The target was the coenzyme Q-binding protein COQ10 START domain-containing protein from Pseudomonadota.

Target sequence: MPKINKTSLVNHSSSSMYELVKNVDDYSKFLPMCVDSNSSEQDDGSIIATVDIVFKGLPFSFTTININQPQKKISMKLKKGPFKSMSGYWEFIKIDEKNSKINFFLEWSFKNFLIEKTTGYVFNELSESLMDAFIQQADKNGK

Starting minibinder sequence: DEMTPEEEAEYEAKGEEAVDLLYRRIAKIERETGIPSDEILKRVLQKVLYMDNDEFLEFVAEFQAAN

All structures and binding outcomes here were computed, and none was checked by experiment.

## Trial 1

The binder bearing Leu22Val, Lys42Leu and Leu49Arg was predicted to bind about as well as the starting design, which remained the baseline. In helix 2, Leu42 added packing against target Leu58, while Arg49 traded contact with target Pro82 for a hydrogen bond to the Pro59 backbone. In helix 1, the shorter Val22 only grazed target Leu114, so gains and losses may have cancelled.

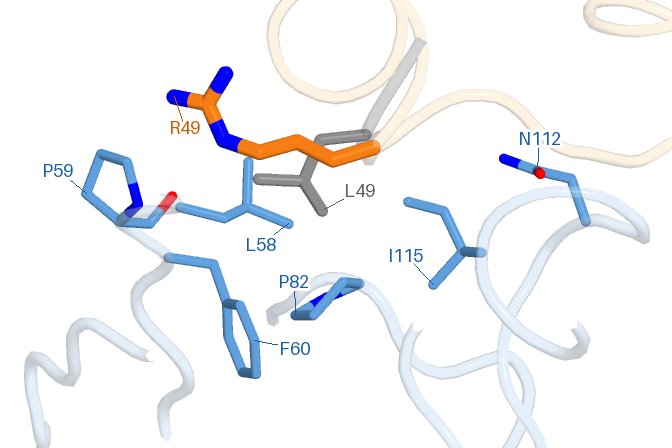
Leu49Arg near target Pro59, Phe60 and Ile115, with the old side chain gray, the new one orange and target residues blue. Each close-up shows one of several predicted models, with close polar atoms joined by dashes; the text follows the consensus of the predictions, so the two can differ.

## Trial 2

Lys42Leu, Gln46Lys and Leu49Arg pushed predicted binding upward, and all three entered the baseline. Leu42 and Arg49 again reached target Leu58 and Pro59, and Lys46 lay against Pro59, which glutamine had only brushed. Helix 2 thus seemed to grip this target strand more fully. Unlike trial 1, this variant also kept Leu22, so Lys46 could not take sole credit.

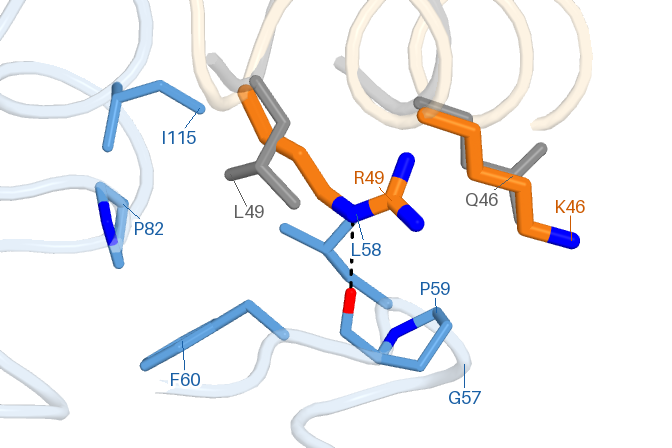
Leu49Arg and Gln46Lys beside target Leu58, Pro59 and Ile115.

## Trial 3

With Leu22Val, Ser37Ala and Ala61Pro applied, binding was expected to stay about the same, and the baseline stood. Val22 again drew back from target Leu114, with no evident net cost. Binder positions 37 and 61 had no lasting target contact before or after.

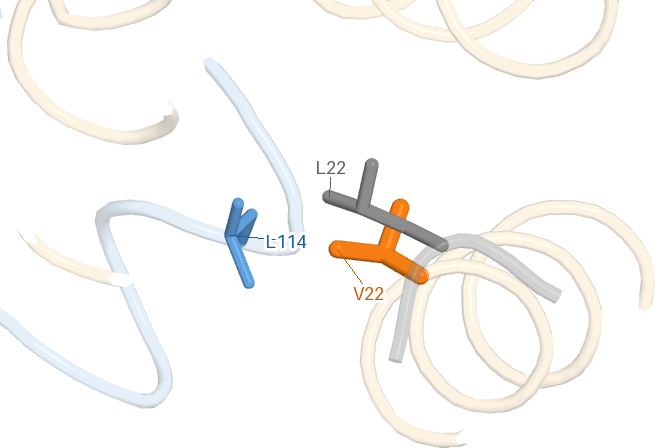
Leu22Val beside target Leu114.

## Trial 4

The binder with Glu12Leu, Tyr23Arg and Tyr50Val was a far weaker predicted hit and was dropped. It could not be placed reliably on the target. Tyr23 had rested on target Lys117, while Tyr50, in the loop after helix 2, had covered target Phe60, Gly81 and Pro82 and hydrogen-bonded to the Ser61 backbone. Valine probably lacked that reach.

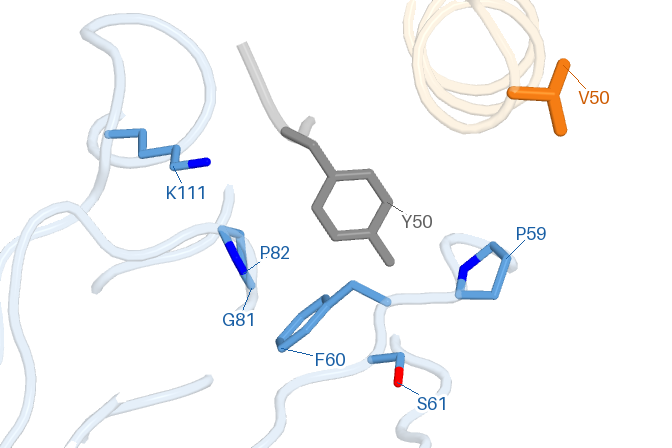
Tyr50Val laid onto the earlier design's pose, near target Ser61, Gly81 and Pro82.

## Trial 5

For Lys46Phe, Arg49His and Phe56Lys, the computed verdict was strongly detrimental, and the baseline was kept. No dependable binding arrangement emerged. Phe56 in helix 3 had nestled against target Asn112, Phe113 and Leu114, a largely nonpolar patch likely to suit a charge poorly. Both residues contacting target Pro59 also changed, leaving the blame unresolved.

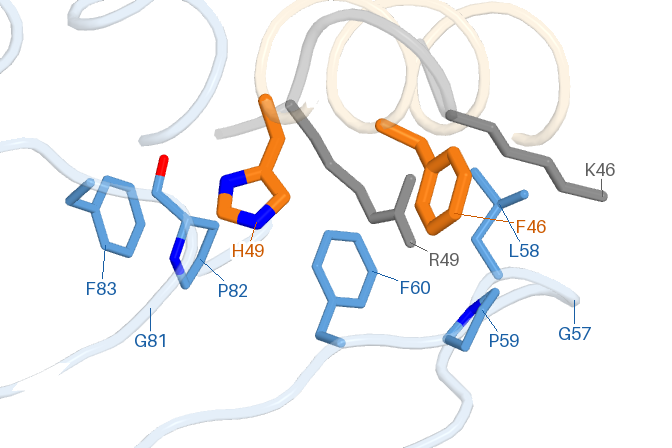
Arg49His and Lys46Phe near target Leu58, Pro59 and Phe60.

## Trial 6

In the Leu45Gln, Val48Phe and Met51Gln variant, the predicted interaction was greatly weakened, and it was discarded. Its position on the target was uncertain. Leu45 had sat among target Leu58, Leu114 and Thr118, where a polar amide would be costly to bury. Val48 and Met51 had made backbone hydrogen bonds to target Asn112, which new side chains might have disturbed indirectly.

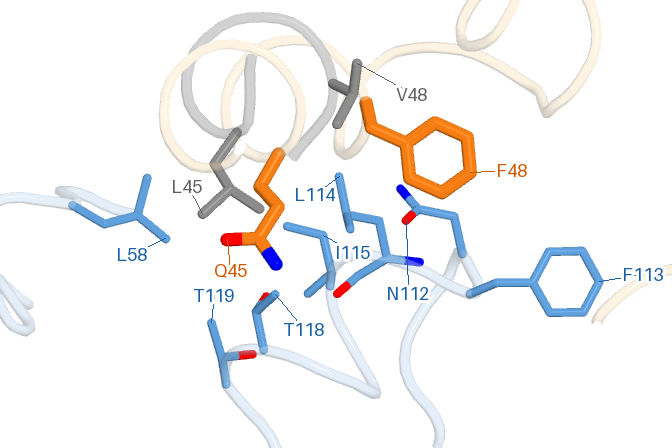
Leu45Gln and Val48Phe laid onto the earlier design's pose, near target Leu58, Asn112 and Leu114.

## Trial 7

The binder bearing Val19Phe, Tyr23Val and Val44Tyr was predicted to hold the target less well than the baseline and was set aside. In helix 1, Phe19 kept target Leu114 and Lys117 but lost Phe113, as did the binder's unchanged Tyr11. Val23 gave up target Lys117, and Tyr44 found no stable partner. The added bulk may have shifted helix 1.

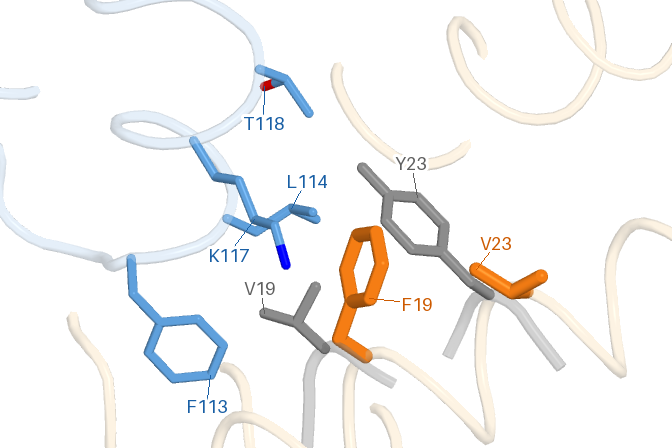
Val19Phe and Tyr23Val near target Phe113, Leu114 and Lys117.

## Trial 8

Tyr50Phe, Asp52Gln and Asn53Glu drove predicted binding sharply downward and were not kept. No trustworthy complex was obtained. Phenylalanine lacked the hydroxyl with which Tyr50 could bond to target Ser61. Asn53, at the start of helix 3, had bonded to the target's Phe113 backbone, and glutamate's side chain cannot donate hydrogen bonds as asparagine's can. Either change could have mattered.

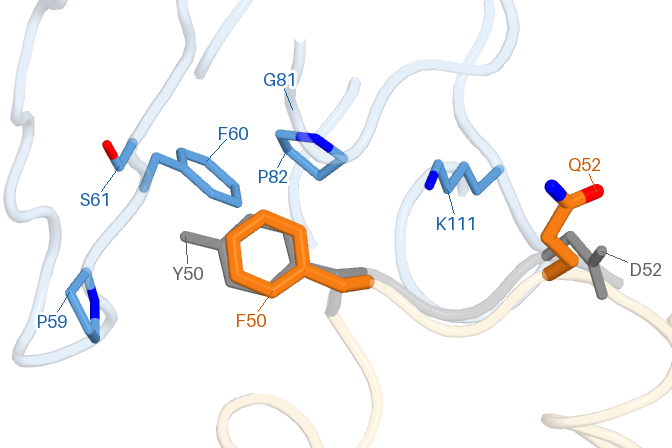
Tyr50Phe and Asp52Gln near target Ser61, Pro82 and Lys111.

## Trial 9

With Leu22Arg, Tyr23Leu and Arg49Lys applied, binding was expected to weaken severely, so the baseline stayed. The binder had no reliable placement. Arg22 put a charge where leucine had met target Leu114, and Leu23 removed the ring beside target Lys117. Lys49 kept the positive charge but may not have reproduced arginine's bond to target Pro59.

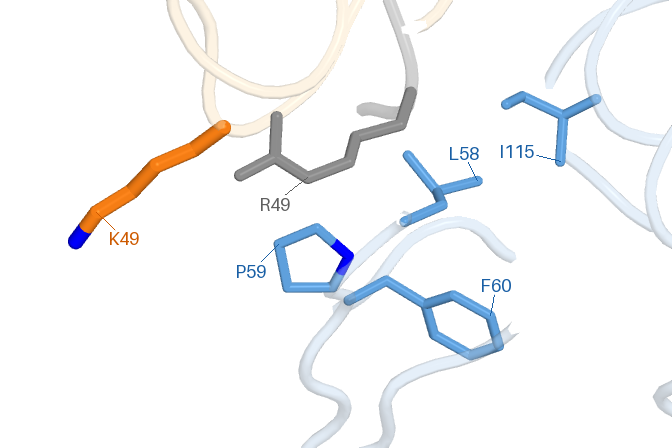
Arg49Lys laid onto the earlier design's pose, near target Pro59 and Ile115.

## Trial 10

The binder with Leu22Val, Ala61Pro and Phe63Trp was a stronger predicted hit and became the baseline. Val22 only skimmed target Leu114, and neither helix 3 mutation made lasting target contact, although the binder's Leu57 regained target Phe113. Comparison with trial 3 hinted at an indirect effect of Trp63, but that trial had also carried Ser37Ala.

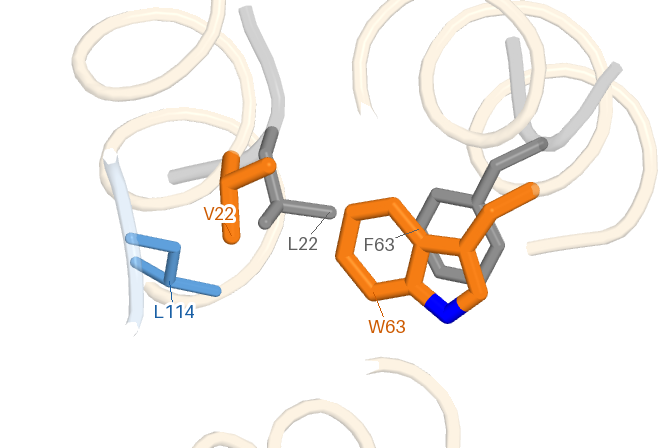
Leu22Val and Phe63Trp, shown with target Leu114.

## Trial 11

The computed verdict on Leu42Phe, Lys46Glu and Met51Phe was detrimental, and none was retained. Phe42 moved from target Gly57 and Leu58 to Pro59, and Glu46 made no lasting contact. The binder's Arg49 and Tyr50 lost their hydrogen bonds to target Pro59 and Ser61, suggesting a looser fit along the strand. Phe51 preserved the backbone bond to target Asn112.

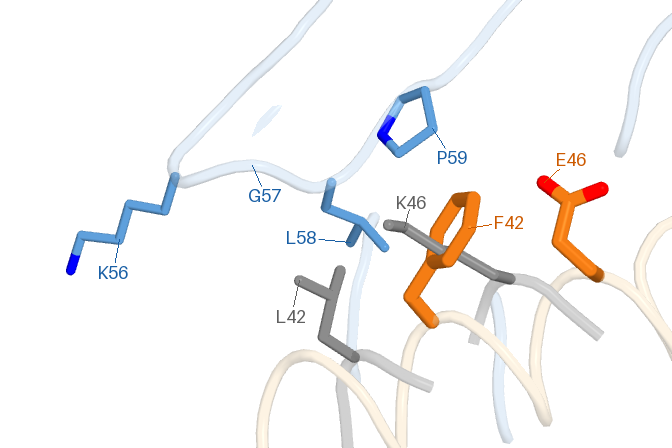
Leu42Phe and Lys46Glu near target Gly57, Leu58 and Pro59.

## Trial 12

In the Glu12Arg, Arg25Glu and Phe59Trp variant, the predicted interaction was strengthened, and all three mutations joined the baseline. Arg12 merely brushed target Phe113, as glutamate had, while binder positions 25 and 59 stayed out of regular contact. The contacts did not explain the gain.

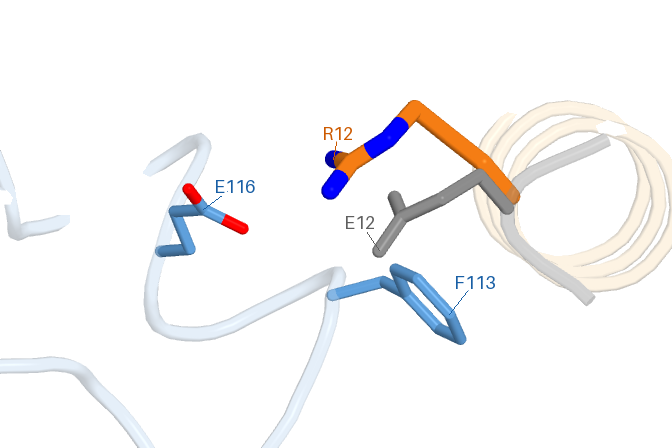
Glu12Arg near target Phe113 and Glu116.

## Trial 13

The binder bearing Arg12Asn, Leu42Pro and Tyr50Gln was predicted to bind less well than the baseline and was dropped. Asn12 remained peripheral. Gln50 bonded to target Lys111 but left Ser61, Gly81 and Pro82. Pro42 exchanged target Gly57 and Leu58 for Pro59 and may have distorted helix 2, whose Lys46 and Arg49 both lost Pro59.

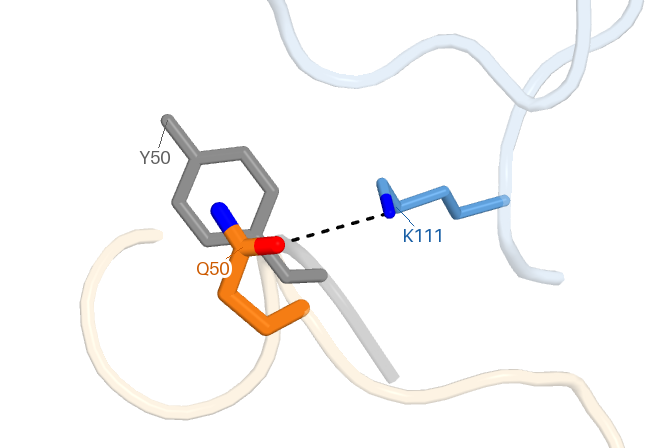
Tyr50Gln beside target Lys111, with the old binder laid onto the new pose.

## Trial 14

Gly15Trp, Leu45Met and Tyr50Pro sent predicted binding steeply downward, leaving the baseline in place. No convincing arrangement was found. Tryptophan may have crowded target Phe113, which Gly15 had just touched, and methionine reshaped the side chain between target Leu58 and Leu114. Proline removed Tyr50's ring and hydroxyl while constraining the binder's loop.

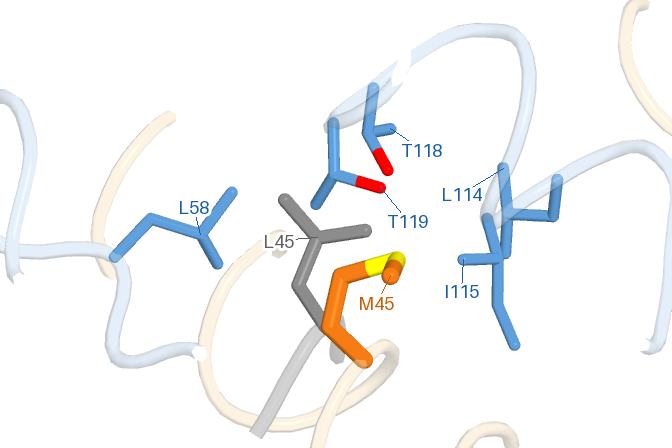
Leu45Met among target Leu58, Leu114 and Thr118.

## Trial 15

With Tyr23Ser, Tyr50Arg and Leu57Val applied, binding was expected to weaken, and the variant was set aside. Arg50 kept only a faint contact with target Lys111, losing Ser61, Gly81 and Pro82. The smaller Ser23 and Val57 fell away from the target helix, with Val57 giving up Phe113. The binder's helix 2 also lost packing on target Gly57, Leu58 and Pro59.

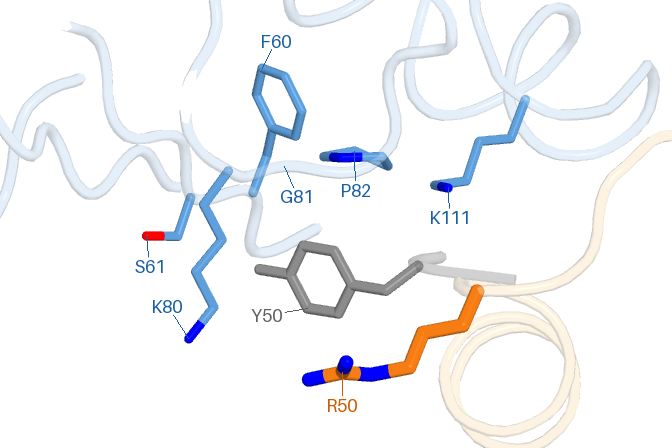
Tyr50Arg near target Ser61, Pro82 and Lys111.

## Trial 16

The binder with Gly15Glu, Val19Thr and Arg49Asp was a much weaker predicted hit and was not kept. Glu15 gained packing on target Phe113, but the more polar Thr19 lost Phe113 and Leu114. Asp49, short and unable to donate a side-chain hydrogen bond, lost target Pro59 and only grazed Ile115. The neighbouring Tyr50 also released target Ser61 and Gly81.

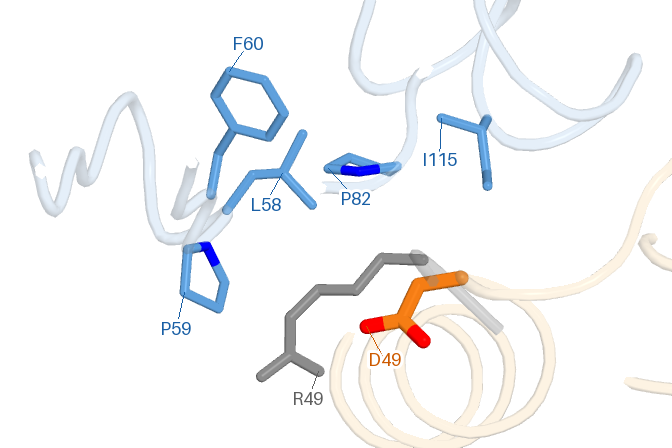
Arg49Asp near target Pro59, Pro82 and Ile115.

## Trial 17

For Leu42Phe, Arg49Leu and Tyr50Trp, the computed verdict was strongly detrimental, and the baseline held. Phe42 lay against target Lys56 and Leu58. Leu49 met target Phe60 but lost Pro59 and Ile115, while Trp50 covered target Gly81 and Pro82 without tyrosine's hydrogen bonds. Nonpolar packing apparently did not make up for the lost bonds.

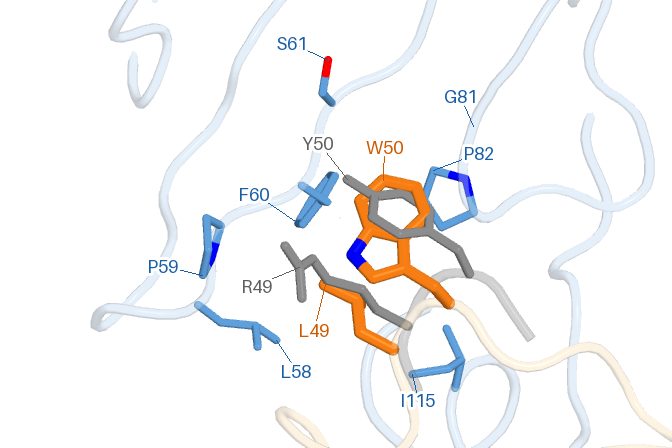
Tyr50Trp and Arg49Leu near target Pro59, Ser61 and Pro82.

## The final design and the target's preferences

The best design came from trial 12 and was predicted to bind far better than the start, with a confidently modelled interface. It combined Lys42Leu, Gln46Lys and Leu49Arg with Leu22Val, Ala61Pro and Phe63Trp, and then Glu12Arg, Arg25Glu and Phe59Trp.

Final sequence: DEMTPEEEAEYRAKGEEAVDLVYREIAKIERETGIPSDEILLRVLKKVRYMDNDEFLEWVPEWQAAN

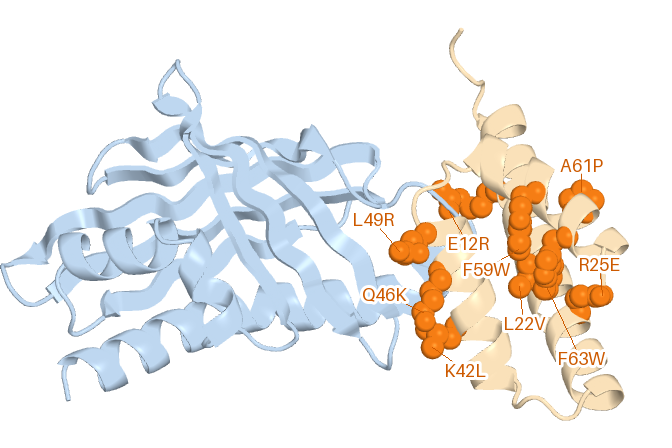
The final complex, with the target pale blue, the binder pale orange and side chains differing from the start as orange spheres.

Because mutations always came in groups, individual preferences remained inferences. Around the target's Phe113 and Leu114, the predictions favored nonpolar packing: aromatic Tyr11 and Phe56, compact Val19, and Leu45 and Leu57. Along the target's Gly57 to Ser61 stretch, they favored Leu42 and Lys46 for packing, with Arg49 donating a hydrogen bond to the Pro59 backbone.

At binder position 50 they favored tyrosine, which combined packing on target Gly81 and Pro82 with a bond to Ser61. Every variant replacing it fared worse. The best design also kept Asn53's bond to target Phe113, and backbone bonds from binder positions 48, 50, 51 and 53 to target Lys111 and Asn112.

The predictions disfavored variants with polar or charged residues at binder positions 19, 45 or 56, acids at 46 or 49, proline at 42, or added aromatic bulk at 15, 19, 42 or 48.